# Designing a minibinder for an RNA polymerase sigma factor

The target was an RNA polymerase sigma factor from Bacteroidota, possibly a single domain of it.

Target sequence: MDEIYIQKVLDGDVQAFRYFLKEYKDMAYTLAISVVKDEFVAQEVVQDAFLKAFGNLQHFNKQSTFRTWFYRIVINESLKRLKRLRNEKIIYGHEDEEAAIDNSMLLNMQKEEQLKMINTALDQLDPRESLALRLFYLEEQNTKTVSELMGVSVANIKVLLFRARKSMLQVCNELIKRSKR

Starting binder sequence: MKTNKEEIEEELKEVKEKIKELKKDPEFREELERLKEKVKGKPALERANAYLELFKKYEGGSSHIYDWLLSAVVAGLLSPEKAEFYVKVFDEV

Predicted structure:
Amino acid sequence: MDEIYIQKVLDGDVQAFRYFLKEYKDMAYTLAISVVKDEFVAQEVVQDAFLKAFGNLQHFNKQSTFRTWFYRIVINESLKRLKRLRNEKIIYGHEDEEAAIDNSMLLNMQKEEQLKMINTALDQLDPRESLALRLFYLEEQNTKTVSELMGVSVANIKVLLFRARKSMLQVCNELIKRSKR
Amino acid sequence: MKTNKEEIEEELKEVKEKIKELKKDPEFREELERLKEKVKGKPALERANAYLELFKKYEGGSSHIYDWLLSAVVAGLLSPEKAEFYVKVFDEV
Repeated sequence: MDEIYIQKVLDGDVQAFRYFLKEYKDMAYTLAISVVKDEFVAQEVVQDAFLKAFGNLQHFNKQSTFRTWFYRIVINESLKRLKRLRNEKIIYGHEDEEAAIDNSMLLNMQKEEQLKMINTALDQLDPRESLALRLFYLEEQNTKTVSELMGVSVANIKVLLFRARKSMLQVCNELIKRSKR
Repeated sequence: MKTNKEEIEEELKEVKEKIKELKKDPEFREELERLKEKVKGKPALERANAYLELFKKYEGGSSHIYDWLLSAVVAGLLSPEKAEFYVKVFDEV
């Protein structure tokens, strides 16, 4: 389906681009918000990404799917915007080995409180680490696809995921310790 | 094209083999069996955390088993239904 609508847009039927807006807007927003952590900024990133995709459609070389090509635009725009907007981000990416998460504390928390802590923890991770965890675990993408989406080798994605997992445990443990007080 | 699940299942086979190798140590084997009984019937995340501490003690430098258990814990936090898949291999060995 994507190729049909790509050709229509290239032939001058600019209204055919509405297909891509409908098809990709929700995931584009999900990718953007996971990086920039701000609804207004994420909406701007998505708009900018669609504008770039429309303006560069004739340069889409079909060596990848349109989905992969477009989502890379979204991710790159998100990371560029974050770099400009955030000078002070608390990142608990210590590489020290940590004890496992205190299960008794987490299990005793109300479900809503647990979800809030997990989302807070994801927000405190380095944006690339948070994005990798989301793509691999929540979007269930294999490491090859995550590599393509993030523009990072498969070997480096495996390293990034390992670091991200450790960082997630560290931040969750710190949040749990603070809630004990 | 290999799915996320198929990739994970292939890694599981490697983890099983590495655990079998560790079980050649009688002290590890005894401690593992004791831990399996201690955590029997408990939630997947709790079992994963217990195994993570055991394997960190014996295999501190084994990133593969340690990383697999990290995945079990993270999976339990982000997608609770997946944690059981990651952790059950330790219950069964």

All structures and all shifts in binding described here were predicted, not measured.

## Helix 4 and the target surface around Y137

Design 1 introduced K56I/D67E/S71Y into the starting binder, the first baseline, and was predicted to diminish binding. Binder I56 lay against target E98 and A99 but lost lysine's hydrogen bond to the E98 backbone. In helix 4, E67 no longer formed a salt bridge with target R165, and Y71 replaced serine's hydrogen bonds to target Y137 and R165 with packing. The added bulk apparently did not repay the lost polar bonds.

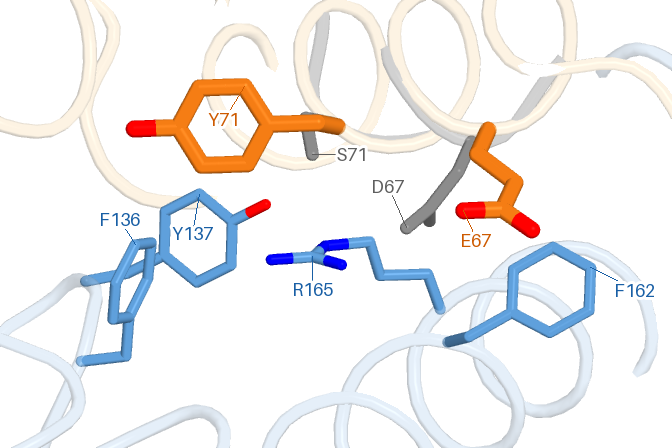
S71Y and D67E near target F136, Y137, F162 and R165, with old side chains in gray, new ones in orange and target residues in blue. These views use one predicted model apiece and draw its polar contacts as dashes; the text counts only contacts that most of the models share.

Design 2, E14I/S71A/L78D, was expected to reduce affinity greatly. Binder position 14 had no lasting target contact, and A71 lacked serine's hydrogen-bonding hydroxyl. Binder L78 had rested against target L122 and Y137, whereas D78 met only target L138. Placing a charge among hydrophobic side chains was probably costly, since it had to give up water.

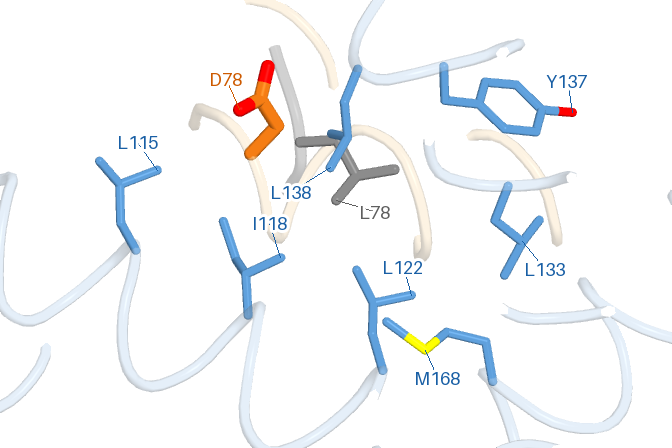
L78D among target L122, L133, Y137 and L138.

## Helix 1 and the edges of the interface

With E7K/E46L/R47K, design 3 was predicted to diminish binding sharply. The complex could not be modelled reliably, so the new contacts were unknown. In the baseline, binder E46 and R47 had little or no target contact, but E7 in helix 1 hydrogen-bonded to both the backbone and side chain of target T143. Lysine cannot accept such bonds, making E7K the likeliest cause.

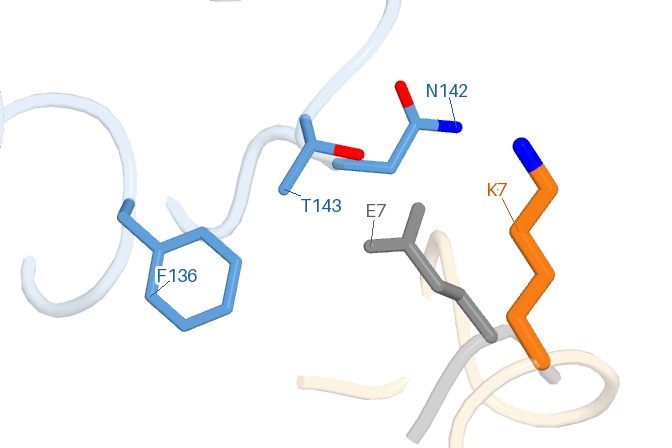
E7K beside target F136, N142 and T143.

Design 4 carried L52M/L78M/K82R and was expected to leave affinity about the same. Binder M52 only grazed target A100, which leucine had rested against. M78 kept its hydrophobic partners and also reached target L133, L138 and M168, while R82 preserved the salt bridge to target E140. These conservative changes brought no net gain and were not kept.

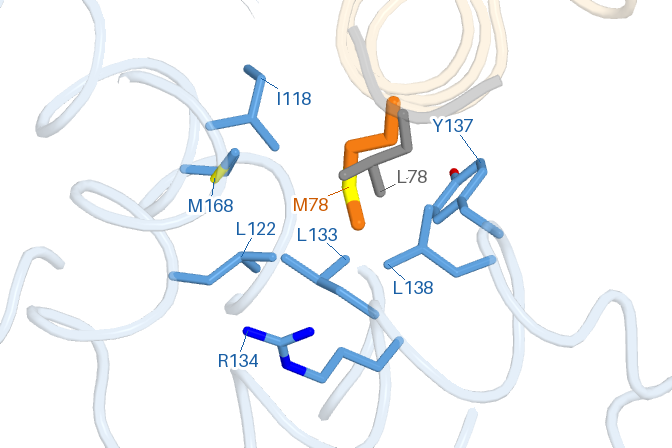
L78M among target L122, L133, Y137, L138 and M168.

For design 5, N4K/E53F/K56H, a large reduction in affinity was expected. No dependable binding arrangement emerged. Binder N4 had hydrogen-bonded to the backbone of target F136 and Q141, E53 had leaned on target A100, and K56 had bonded to the target E98 backbone. Losing the amide at position 4 may have mattered, but the effects could not be separated.

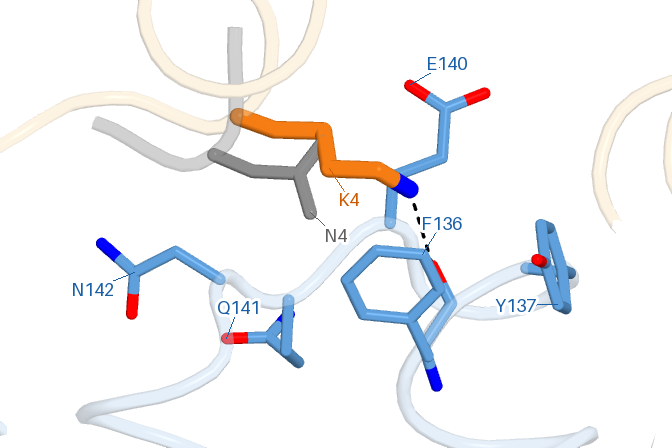
N4K near target F136, E140, Q141 and N142.

Design 6, N4Q/S79N, was predicted to boost binding. Binder Q4, one methylene longer than asparagine, kept the backbone hydrogen bonds and added packing against target F136 and N142. In the loop after helix 4, where S79 had made no lasting contact, N79 hydrogen-bonded to target E140 and the Y137 backbone. Either change could have helped, and both passed into the new baseline.

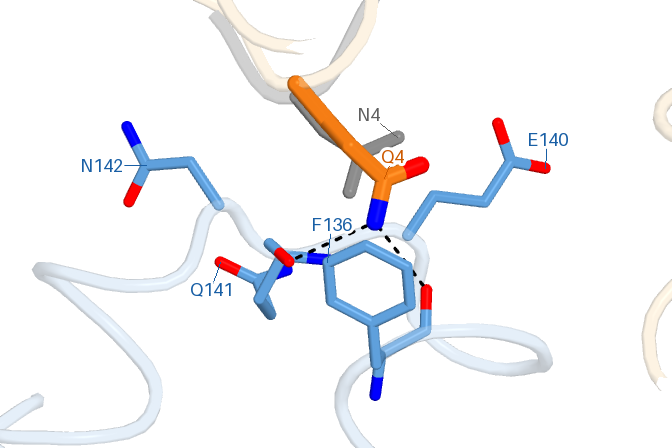
N4Q beside target F136, E140, Q141 and N142.

## Helix 3 and the target loops

Design 7 placed lysines along helix 3 with L45K/N49K/E53K and was expected to reduce affinity. Binder K45 retained little of leucine's contact with target L106, and K53 lost target A100. Binder N49 had hydrogen-bonded to target N103 and the I101 backbone, but K49 merely touched N103. A short amide, able both to donate and to accept hydrogen bonds, seemed better suited to this site.

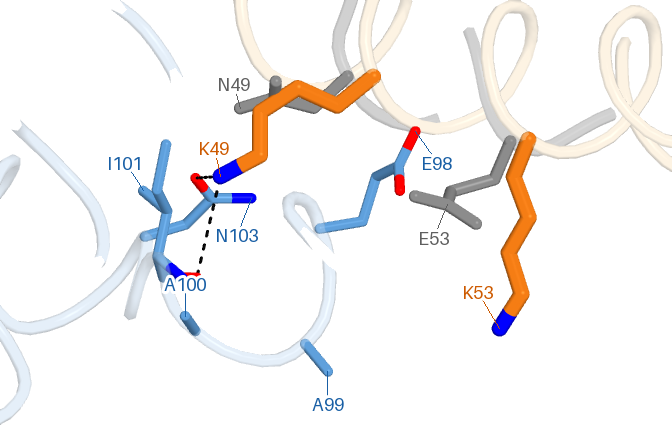
N49K and E53K near target A100, I101 and N103.

Q4M/N49F/D67E, design 8, was predicted to diminish binding. Binder M4 still lay against target F136, E140 and N142 but made no backbone hydrogen bonds. F49 traded its hydrogen bonds for wider packing that reached target L106 and L107, and E67 again missed the salt bridge to target R165. Each change removed a polar link, which plausibly explained the result.

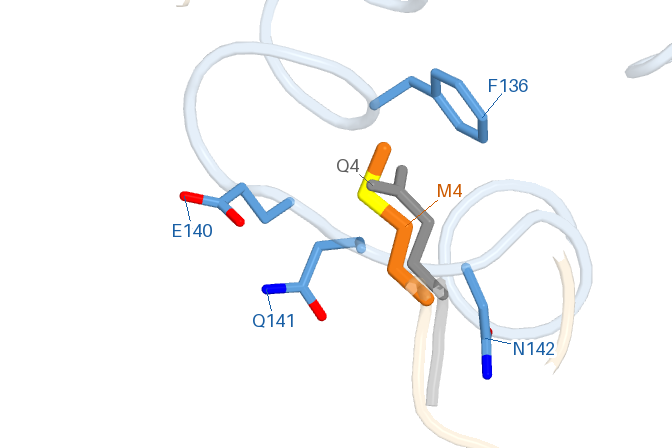
Q4M beside target F136, E140, Q141 and N142.

Design 9 combined E59V/G61H/N79R and was expected to enhance affinity. In the binder loop before helix 4, V59 made no lasting contact and H61 only brushed target E98 and F162. Binder R79 hydrogen-bonded to the backbone of target Y137 and L138 and formed a salt bridge with E140. Its long, charged side chain offered the most visible explanation, though it was not tested alone. All three changes entered the baseline.

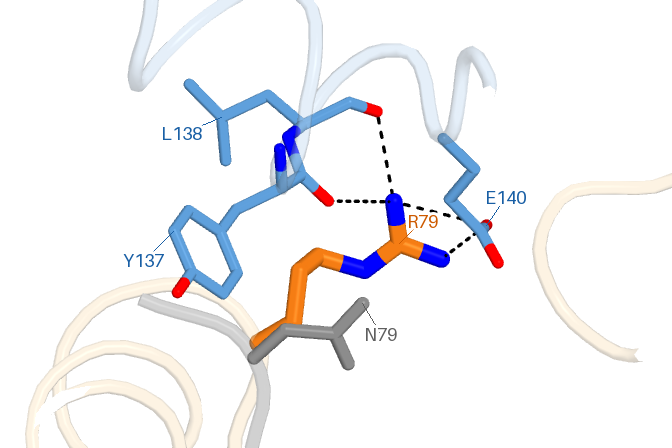
N79R beside target Y137, L138 and E140.

Design 10, M1R/R29K/E53K, was predicted to leave binding essentially unchanged, and the baseline stayed. Binder positions 1 and 29 had no persistent target contact before or after. K53 rested on target A100 as glutamate had, suggesting that this contact did not depend on charge.

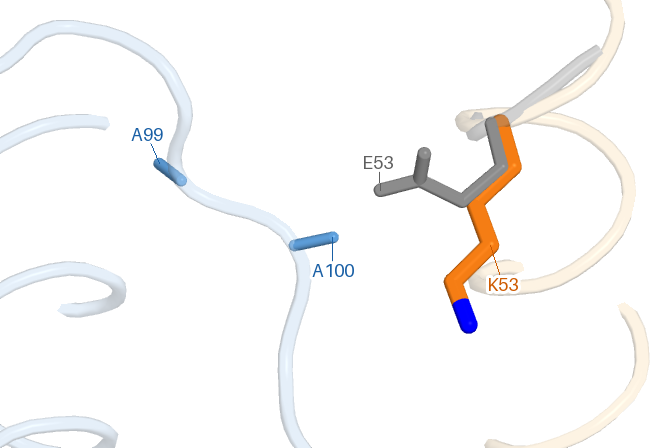
E53K beside target A99 and A100.

## Helix 4 and the loop after it

A large drop in affinity was expected for design 11, T3N/D67F/R79G. Binder position 3 remained at the fringe of target N142. F67 lay against target F162 and R165 but could not form aspartate's salt bridge, and G79 lost all of arginine's contacts. Removing charge pairs at both ends of helix 4 was a likely cause.

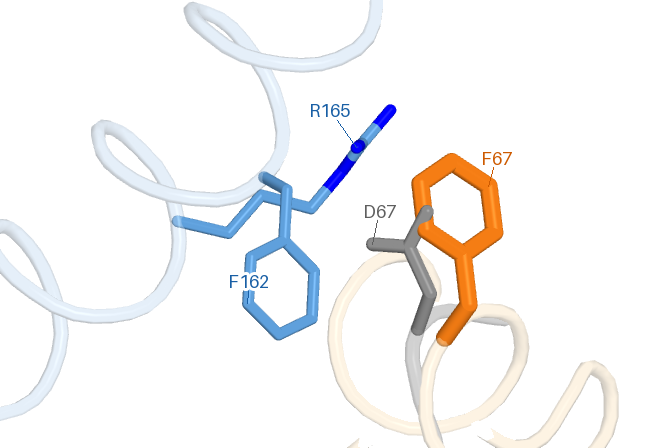
D67F beside target F162 and R165.

Design 12, V73L/L78I/R79D, was expected to have little effect on affinity and was not carried forward. Binder L73 kept the contact with target L169, and I78 stayed against target Y137 while exchanging L122 for L138. D79 lost arginine's whole network, although binder S71 regained a hydrogen bond to target R165 and binder V74 reached L169. The contacts did not readily explain this outcome, which cautioned against treating R79 as essential.

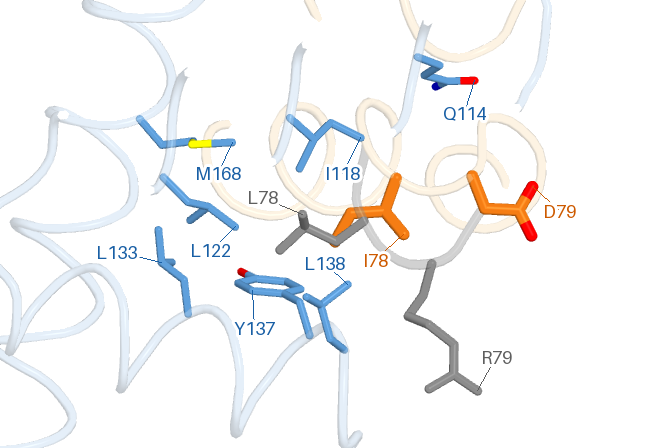
L78I and R79D near target L122, L133, Y137 and L138.

## The binder's polar contacts

Design 13 paired Q4M/L70M and was predicted to diminish binding greatly. Binder M70 kept leucine's contacts with target F162, R165 and K166 and added L169. As in design 8, M4 lost the hydrogen bonds to the backbone of target F136 and Q141. The repetition suggested a need for an amide there, although a cost from the more flexible M70 could not be excluded.

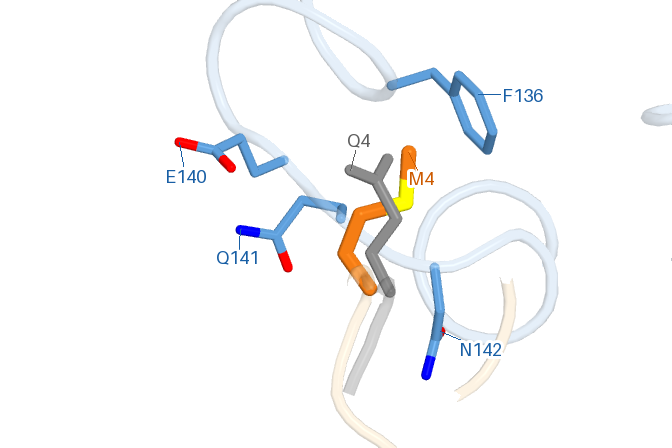
Q4M near target F136, E140, Q141 and N142.

E7R/D67S in design 14 was expected to reduce affinity severely. The binder could not be placed on the target with any certainty. Its E7 had hydrogen-bonded to target T143, and its D67 had paired with target R165. Both carboxylates were removed together, and, as in design 3, a positive charge at position 7 appeared unsuitable.

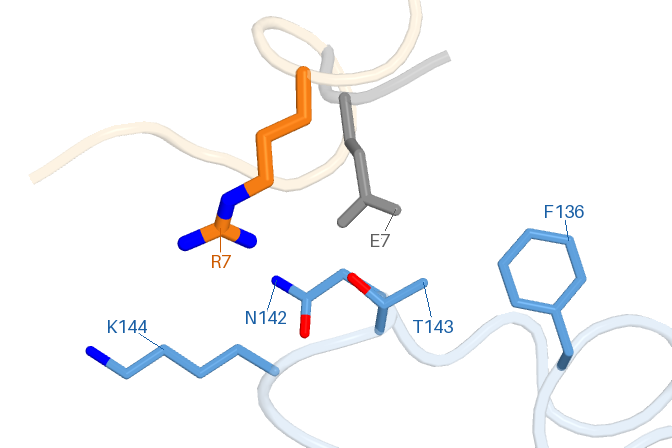
E7R, with the variant laid onto the earlier design's pose, near target F136, N142, T143 and K144.

Design 15, E53D/A75S/L77F, was predicted to diminish binding. The shorter binder D53 no longer reached target A100, and S75 kept little of alanine's contact with target Y137. F77 left target I101 for C172 and I176. Its ring may have been too large for leucine's place, though any of these lost contacts could have contributed.

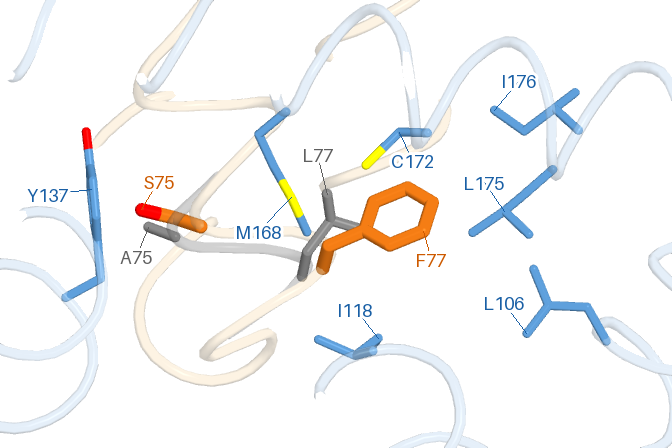
L77F and A75S near target Y137, M168, C172 and I176.

For design 16, N49K/S71D/K82R, binding was predicted to diminish steeply. No trustworthy complex was obtained. K82R had been tolerated in design 4, so the other changes were more suspect. Binder K49 replaced the amide that bonded to target I101 and N103, and D71 put a charge where serine had hydrogen-bonded to target Y137.

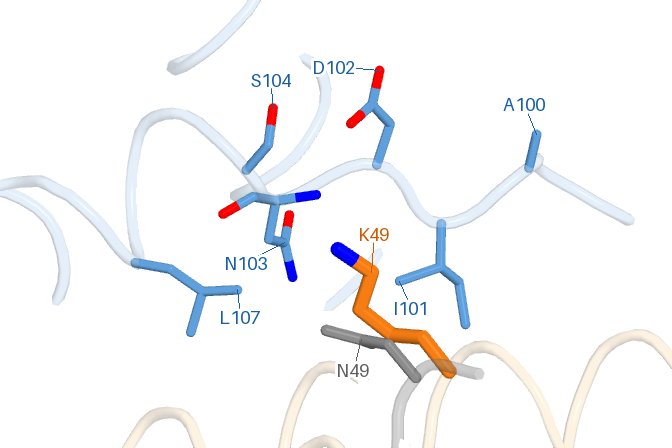
N49K near target A100, I101, N103 and L107.

Design 17, M1Q/E53K/K82H, was expected to leave affinity roughly as it was and did not replace the baseline. Binder Q1 skimmed target K144, and K53 again rested on target A100. H82 touched target E140 without a salt bridge, suggesting that this charge pair was dispensable, at least with binder R79 present.

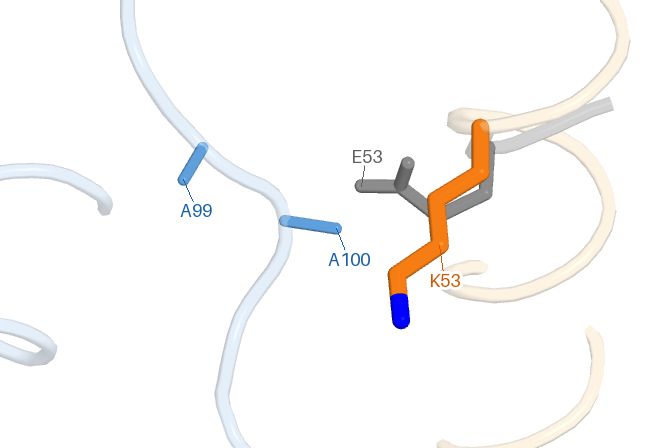
E53K near target A99 and A100.

## What the target wanted from a binder

The best binder was design 9, which differed from the start by N4Q/E59V/G61H/S79R and was expected to have enhanced affinity. Its interface was modelled with confidence.

Final binder sequence: MKTQKEEIEEELKEVKEKIKELKKDPEFREELERLKEKVKGKPALERANAYLELFKKYVGHSSHIYDWLLSAVVAGLLRPEKAEFYVKVFDEV

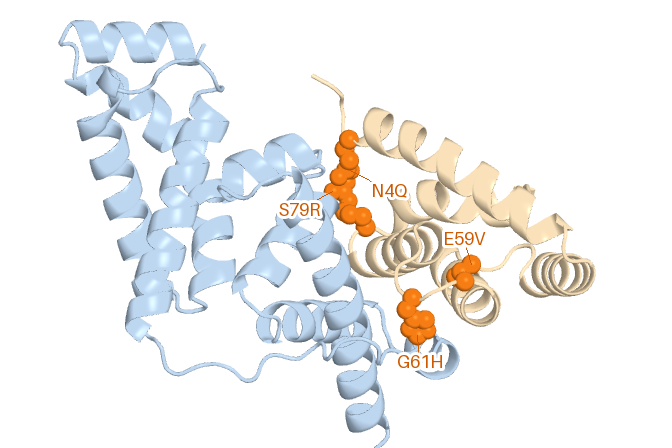
The whole final complex, with the target in pale blue, the binder in pale orange and side chains that differ from the start as orange spheres.

Because changes were always tested together, the preferences at individual positions remained inferences. The predictions favored precisely placed polar groups in the binder: an amide at position 4 for the backbone of target F136 and Q141, glutamate at 7 for target T143, asparagine at 49 for target I101 and N103, aspartate at 67 for target R165, and serine at 71 for target Y137. Arginine at binder position 79 suited target E140 and the nearby backbone but was not indispensable.

Along binder helix 4, the predictions favored keeping nonpolar L70, V73, V74, A75, L77 and L78 against the target surface that included I101, L122, Y137, F162 and L169. Binder position 78 tolerated methionine or isoleucine, 53 tolerated lysine, and 82 tolerated arginine or histidine. The changes to avoid were a positive charge at binder positions 4, 7 or 49, a negative charge at 71 or 78, any of the tested replacements for D67, and extra hydrophobic contact gained at the price of the hydrogen bonds at 4, 49 or 71.